Designing a nanobody against Cas2

The target is the bacterial CRISPR-associated endoribonuclease Cas2: MRRSWHCKAQQLVDLLVAYDIADTQGSGAKRLRAVHDLCCGYGTRVQFSVFECRLTPARYATLTSELEAIIDTTRDCVHIYHFGRPLPECKTVLGTPSRRDVGDTWIL

The starting binder is a nanobody (VHH): QVQLQESGGGLVQAGGSLRLSCTYSGQTSGVHSLGWFRQAPGKERETVATIGRWKNDTQYADAVKGRFTISRDNAKDTVYLEMNSLKPEDTAVYYCASETWYYDDRTEYNWGQGTQVTVSS

Here is the predicted structure of the unmutated complex.
């Protein structure tokens, strides 16, 4: 089989990952930290629970599989928005962007 | 950078058991997998076992299957290697390593200093 017919120059897809973890003052505290740490390997945090990612289909599949292993599917929620164009072309930023490892908490 | 510190090495008789521990610290948020590797004198470093940080995706070298078990405790940022039925051939310096993923698809590997395991006959 010729590899050049199915060239795997994987297209990167821009994604927004937004999550809402239940019970963050109790049993959800560890899950929230885990989701945050997981997402740091895939994207940049732009809000407390929002990451911008640019992923191949293979890395996207890995991310979703790992999120399902971490979250409580009966209590937690993750929305993933797929964009047909680069995210900078699809967003407007008002105010001061987040600081501190750029995907992390503010320095106050 | 991720810093890794191994412990638990030592001298043990053939047929014996040993448990290695590795604590990782530093900028650990992107750590995706952990592993144990070993290097015997005059040989190249080889994979012993690997485990995913977020899933129990374990893999073992054929030489250690059924004898060694890798595990992790994410609350302590620690990975373990339980070594049973040890053989003189298992004598090596054992290294802990992390695989860190970054947002821009880079992969970084970080290594501990190693811990000596010696199995006497």
């Amino acid at each position: 089989m010729r590899r050049s017919w199915h060239c795997k120059a994987q297209q990167l897809v821009d994604l927004l990952v937004a999550y809402d973890i239940a019970d963050t003052q109790g049993s959800g505290a560890k899950r929230l930290r885990a989701v945050h740490d997981l997402c740091c390997g895939y994207g940049t945090r732009v809000q407390f629970s929002v990451f911008e990612c640019r992923l191949t289909p293979a890395r996207y599949a890995t991310l979703t599989s790992e999120l399902e292993a971490i979250i409580d599917t009966t209590r937690d929620c993750v929305h993933i928005y797929h964009f047909g164009r680069p995210l900078p072309e699809c967003k407007t930023v008002l105010g001061t962007p987040s600081r501190r490892d750029v995907g992390d908490t503010w320095i106050l | 950078q991720v810093q890794l510190q191994e412990s638990g090495g030592g001298l043990v008789q053939a047929g014996g058991s040993l448990r290695l521990s590795c604590t990782y610290s530093g900028q650990t948020s992107g750590v995706h997998s952990l592993g144990w590797f070993r290097q015997a004198p005059g040989k190249e470093r080889e994979t012993v076992a690997t485990i995913g940080r977020w899933k129990n995706d374990t893999q073992y070298a054929d030489a250690v299957k059924g004898r060694f078990t890798i595990s992790r405790d994410n609350a302590k940022d620690t990975v373990y290697l339980e070594m049973n039925s040890l053989k003189p051939e298992d004598t090596a310096v054992y290294y802990c390593a992390s695989e860190t993923w970054y947002y821009d698809d880079r992969t970084e590997y970080n290594w501990g200093q190693g811990t000596q395991v010696t199995v006497s006959s």

The site is mostly helical. On the target, one stretch carries R33, A34, D37, L38 and C40 through Y42, followed by the loop residue G43, and another carries R59, T62, S65, E66 and I70. The nanobody meets it with all three CDRs and framework residue D77. Numbering runs sequentially along each chain, without an antibody scheme.

Nothing here is measured: the structures are predictions, and every statement about binding is inferred from them. Each step changes the incumbent, the best design so far, and is compared with it.

Step 1. W54->F/Y102->F/Y103->S. In CDR2, W54 lies against target A34, D37, L38, E66 and I70. In CDR3, Y102 grazes target G41 and R59, and Y103 rests on target G43. The variant comes out ahead in the prediction and becomes the incumbent. F54 keeps the same neighbors, F102 brushes target C40 and G41, and S103 still meets G43. Binder T28 gains hydrogen bonds to target R33 and D37. Trimming bulk may let the loops settle closer, though no single change can be credited.

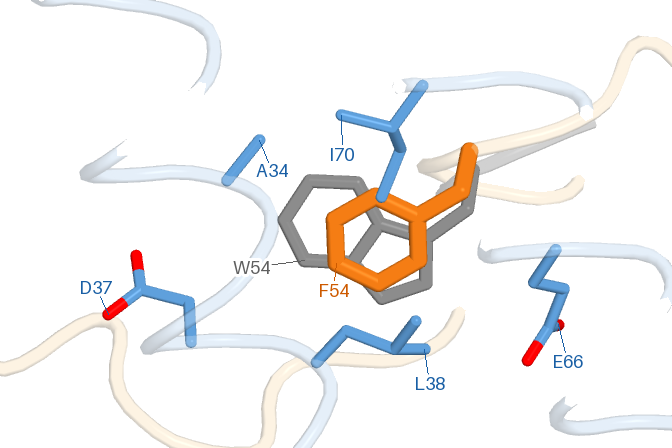
W54->F beside target A34, D37, L38, E66 and I70, with the old side chain gray, the new one orange and target residues blue. Here and below, any dashes link polar atoms that lie close in one sampled model; the text goes by what most predictions agree on, which may be fewer bonds.

Step 2. S29->T/F102->L. Binder S29, in CDR1, sits on target C40, and F102 skims C40 and G41. The modelled interaction gets much weaker. T29 adds contact with target D37 and L102 stays marginal, but binder T28 and G30 lose their hydrogen bonds to the target. The branched threonine may crowd CDR1, or the ring at 102 may have been supporting the loops.

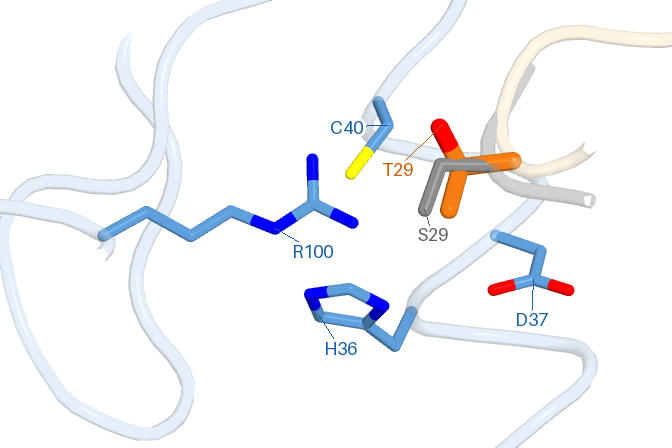
S29->T with target H36, D37 and C40.

Step 3. F54->L/S103->T. Binder F54 covers the patch around target A34, L38 and I70, while S103 touches target G43. This pair scores far below the incumbent, and no reliable binding arrangement emerges. Leucine is hydrophobic but lacks a broad, flat face, so it may cover the patch poorly. Threonine's extra methyl could also be responsible.

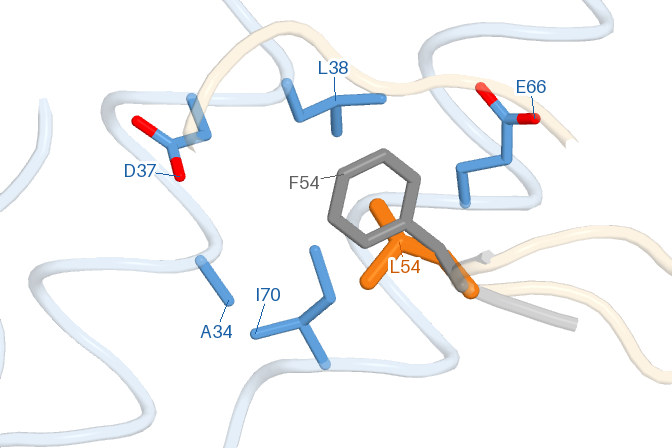
F54->L, overlaid on the incumbent's pose, with target A34, L38 and I70.

Step 4. F54->W/F102->L/D105->E. Binder F54 occupies the same patch, F102 lightly touches target C40 and G41, and D105 forms a salt bridge with target R59. The modelled interface deteriorates sharply. W54 keeps the ring's contacts, but E105 only brushes the target from R54 to R59, with no salt bridge, so conserving a charge does not guarantee its pairing. Binder T28 again loses its hydrogen bonds, as in step 2, which casts some suspicion on the shared L102.

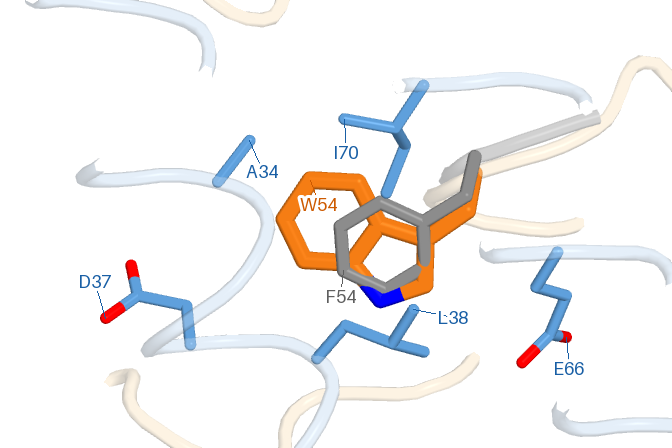
F54->W among target A34, D37, L38, E66 and I70.

Step 5. S29->A/S103->P. The binder's two serines contact target C40 and G43, respectively. Together these changes are predicted to boost binding, and both carry forward. A29 stays on C40, so that contact needs no hydroxyl. P103 reaches target Y42 as well as G43. Proline plausibly adds nonpolar contact while stiffening CDR3, although its share cannot be separated from alanine's.

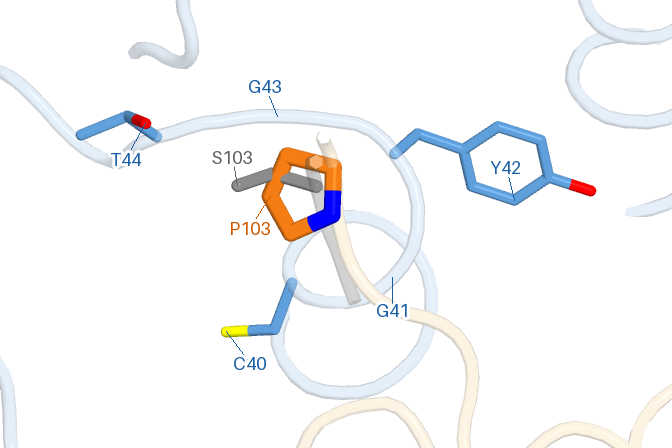
S103->P against target C40, G41, Y42, G43 and T44.

Step 6. G30->D/R53->K/P103->D. Binder G30 makes a backbone-to-backbone hydrogen bond with target D37. Binder R53 forms a salt bridge with that aspartate, close to the like-charged target R33, and P103 lies on target Y42 and G43. The variant falls far behind in the prediction, with no dependable pose. An acid at 30 may both crowd and repel D37, and another at 103 gives up the proline's nonpolar ring.

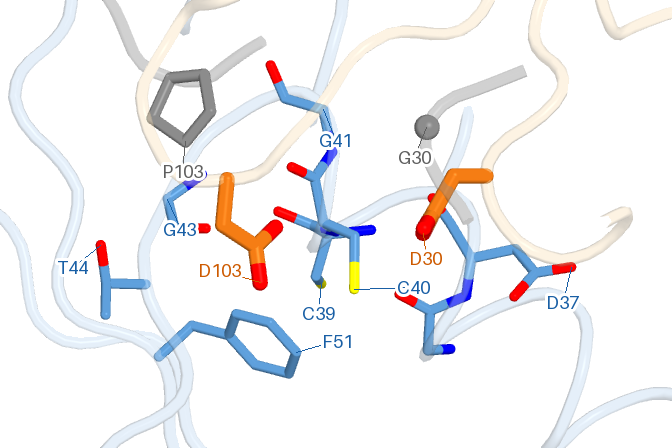
P103->D and G30->D, overlaid on the incumbent's pose, near target D37, C40, G41 and G43.

Step 7. H32->N/K55->Q. Binder H32 hydrogen bonds to target E66, while K55 hydrogen bonds to target S65 and lies along S65 and E66. The modelled interaction weakens greatly, leaving the nanobody's placement uncertain. Asparagine may be too short to reach E66 as histidine does, but the glutamine's effect is mixed in.

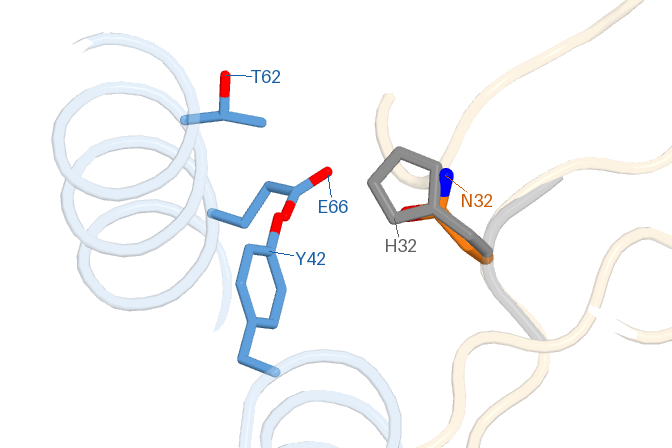
H32->N, overlaid on the incumbent's pose, with target Y42, T62 and E66.

Step 8. T28->R/F54->M/P103->S. Binder T28 hydrogen bonds to target R33 and D37, F54 covers the hydrophobic patch, and P103 meets target Y42 and G43. These changes are predicted to diminish binding severely, and no trustworthy complex forms. Arginine would put a long, positive side chain near R33, and methionine replaces a rigid ring with a flexible chain. Serine at 103 was present in an earlier incumbent, so it is the least likely main cause.

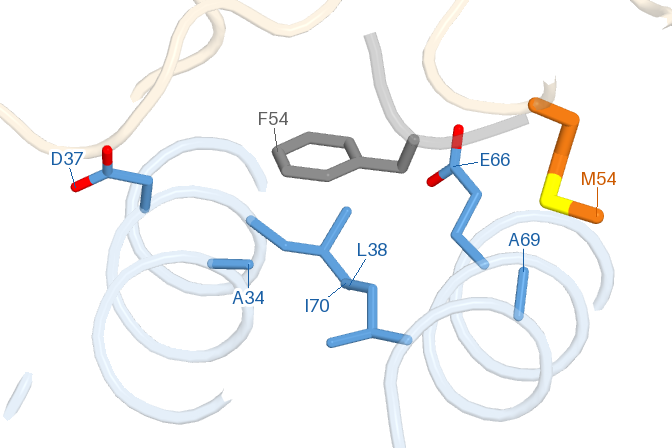
F54->M, overlaid on the incumbent's pose, with target A34, L38, E66 and I70.

Step 9. G30->Y/F54->M. Binder G30 holds the backbone of target D37, and F54 sits against target A34, L38 and I70. The design scores far below the incumbent and has no well-defined pose. Tyrosine probably needs more room than this close backbone approach allows, and the loss of the ring at 54 may compound the problem.

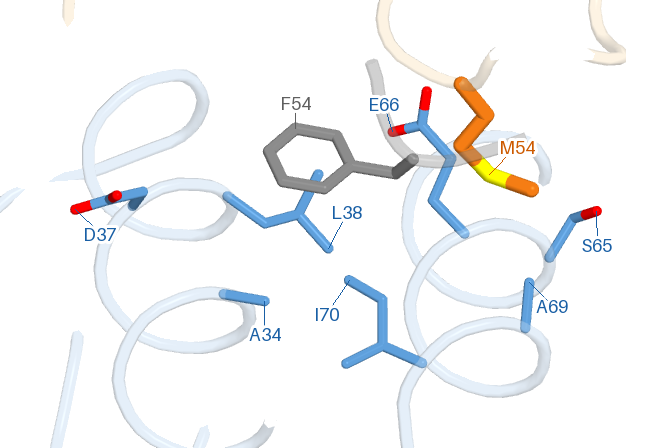
F54->M near target A34, D37, L38, E66 and I70.

Step 10. G30->K/F102->E. Binder G30 has its backbone bond to target D37, while F102 now only grazes target G41 and R59. The modelled interface deteriorates badly, and the docking becomes unreliable. On charge alone, lysine near D37 and glutamate near R59 look attractive. Fit may matter more here, with glycine leaving space and phenylalanine helping to shape CDR3.

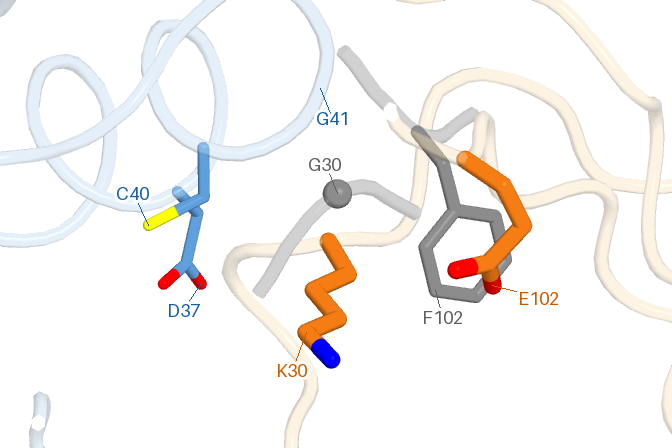
G30->K and F102->E, overlaid on the incumbent's pose, with target D37, C40 and G41.

Step 11. W101->E/P103->A/D105->K. In CDR3, W101 lies across target G41, Y42 and R59, P103 touches Y42 and G43, and D105 pairs with R59. Predicted binding drops steeply, and the model cannot place the nanobody with confidence. Removing the large indole likely costs much of the loop's packing, while lysine would face the positive R59.

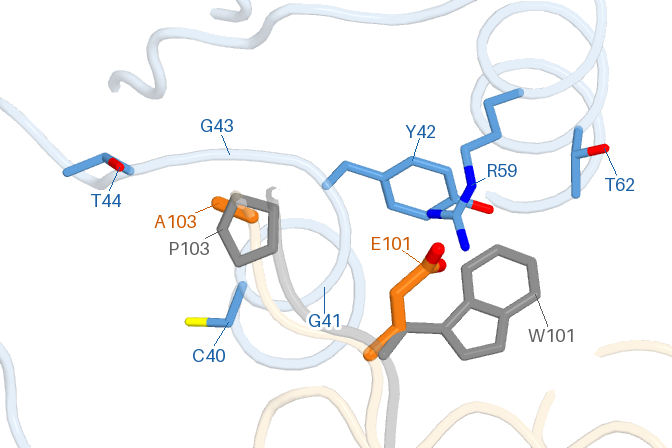
W101->E and P103->A, overlaid on the incumbent's pose, with target G41, Y42, G43 and R59.

Step 12. R53->Y/D105->H. Binder R53 and D105 form salt bridges with target D37 and R59, respectively. The variant scores about level with the incumbent, which stays in place. Y53 makes no consistent target contact. H105 hydrogen bonds to the backbone of target R54 and rests on target L55 and R59. Both salt bridges can thus go without a clear predicted cost, perhaps because the histidine's contacts make up the difference.

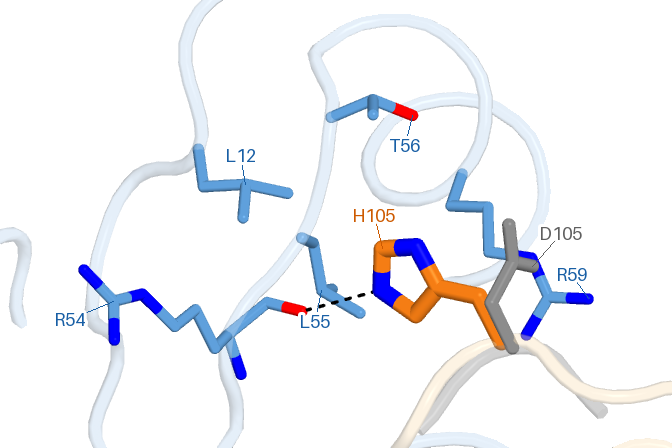
D105->H with target L12, R54, L55, T56 and R59.

Step 13. K55->L/D105->Y. Binder K55 hydrogen bonds to target S65 and lies against S65 and E66, and D105 pairs with target R59. The modelled interface improves, making this the new incumbent. Binder L55 keeps the packing without the hydrogen bond. Y105 lies on target T56 and R59 and hydrogen bonds to the backbone of target R54 and T56. Like histidine before it, tyrosine offers a ring with a polar group, which seems to suit this spot. The leucine may contribute too.

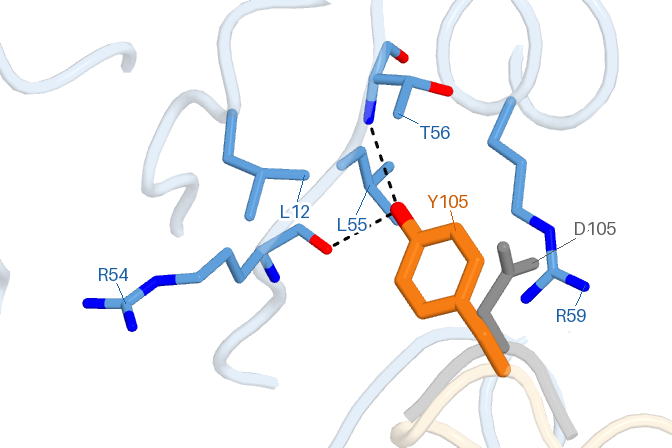
D105->Y with target L12, R54, L55, T56 and R59.

Step 14. F54->Y/P103->T. Binder F54 contacts target A34, L38, E66 and I70, and P103 contacts target Y42 and G43. The pair comes out far behind in the prediction. Y54 gains a hydrogen bond to the backbone of A34 but loses E66, and T103 loses Y42. The new bond apparently cannot repay the lost packing, or the cost of putting a hydroxyl into a largely nonpolar patch.

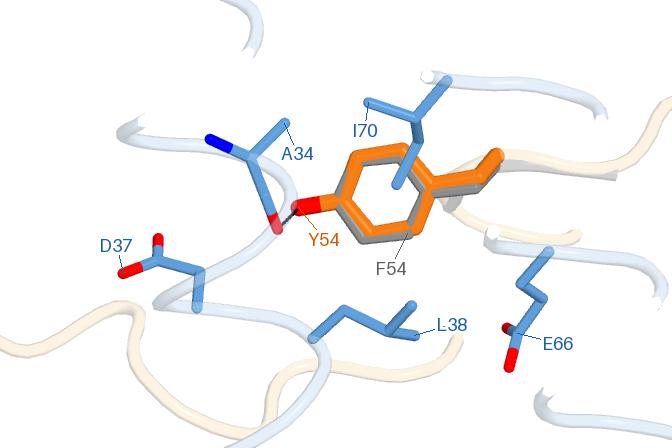
F54->Y among target A34, D37, L38, E66 and I70.

Step 15. G30->A/L55->P. Binder G30 bonds to the backbone of target D37, and L55 rests on target S65 and E66. The modelled interaction is much weaker, with no settled pose. Even a methyl may be too much at 30. However, proline could also distort CDR2 right beside binder F54.

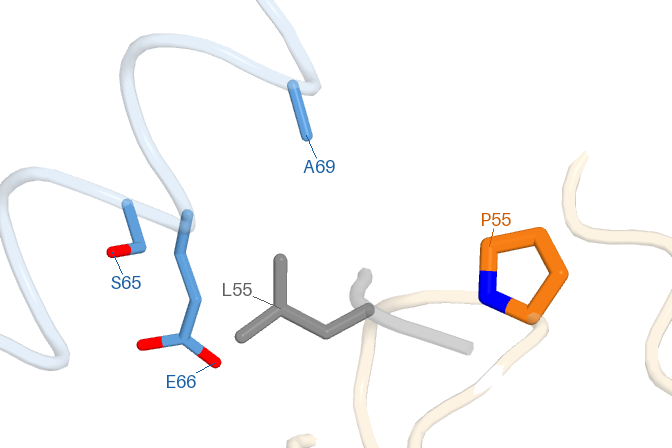
L55->P, overlaid on the incumbent's pose, with target S65, E66 and A69.

Step 16. H32->R/L55->M. Binder H32 hydrogen bonds to target E66, and L55 leans on S65 and E66. The changes are predicted to diminish binding greatly, and no convincing complex results. Arginine could in principle pair with E66, but may be too long for the space histidine fills. Methionine looks the milder change, though it is not tested alone.

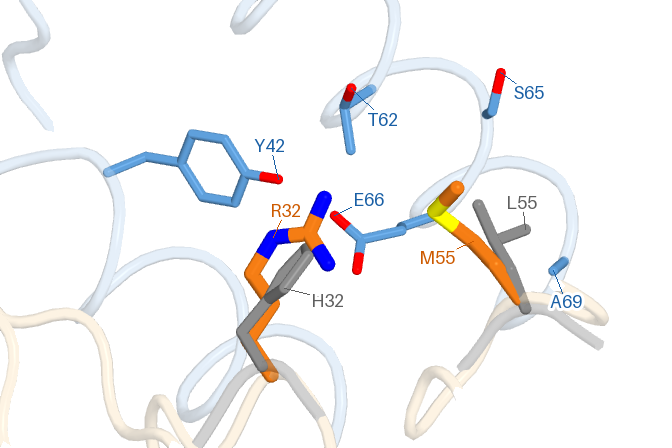
H32->R and L55->M, overlaid on the incumbent's pose, with target Y42, T62, S65 and E66.

Step 17. G30->Y/L55->Y. Binder G30 meets the backbone of target D37, while L55 covers target S65 and E66. This design scores far below the incumbent, without a credible pose. Every replacement of G30 has now come with the same result. Each had other changes alongside it, but the pattern suggests there is no room for a side chain.

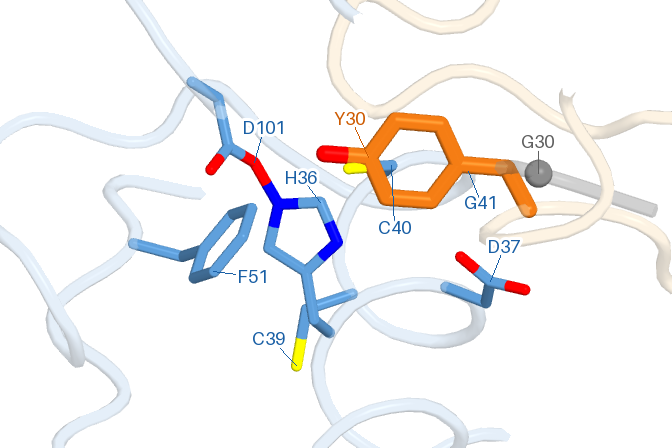
G30->Y, overlaid on the incumbent's pose, with target H36, D37, C40 and G41.

Step 18. T28->G/Y105->F. Binder T28 hydrogen bonds to target R33 and D37. Y105 bonds to the backbone of target R54 and T56 and rests on T56 and R59. The modelled interface deteriorates markedly. The nanobody shifts, G28 has no lasting contact, F105 merely grazes target V13, and binder D77 loses its salt bridge to R33. Each change removes a hydroxyl, so the likely cause is lost polar anchoring at one or both ends of the site.

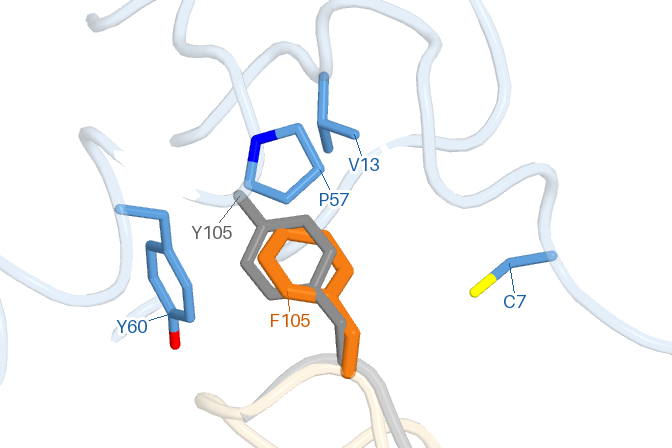
Y105->F, with the old binder overlaid on the new pose, near target C7, V13, P57 and Y60.

The best design is the one from step 13. It carries S29->A/W54->F/K55->L/Y102->F/Y103->P/D105->Y, has a confidently modelled interface, and scores far above the start in the prediction.

Its sequence is: QVQLQESGGGLVQAGGSLRLSCTYSGQTAGVHSLGWFRQAPGKERETVATIGRFLNDTQYADAVKGRFTISRDNAKDTVYLEMNSLKPEDTAVYYCASETWFPDYRTEYNWGQGTQVTVSS

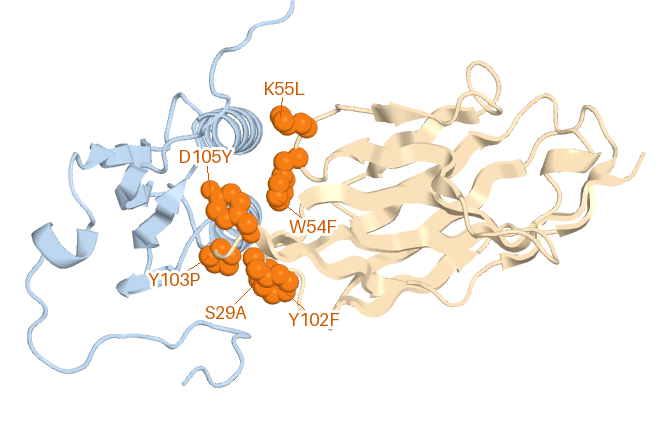
The whole final complex, with the target pale blue, the binder pale orange and side chains that differ from the start as orange spheres.

So what does this target want? Since the changes all come in groups, preferences at single positions are inferences. Along target R33, D37 and C40, the predictions favor a close-fitting CDR1, with a hydrogen-bonding threonine at 28, a small alanine at 29 and glycine at 30. Binder D77 pairs with target R33, and R53 with target D37, though the latter bridge appears dispensable. The patch at target A34, L38 and I70 favors phenylalanine at binder 54, with leucine at 55 on target S65 and E66, and histidine at 32 bonding to E66.

In CDR3, the predictions favor tryptophan at 101 and proline at 103 over the target's G41 to G43 stretch, with phenylalanine at 102 despite its scant contact. At 105 they favor tyrosine, which can lie on target R59 while bonding to the nearby backbone. They argue against any side chain at binder 30, aliphatic or hydroxyl-bearing replacements at 54, stripping the hydroxyls from 28 and 105, and adding a charge simply because an opposite one is near.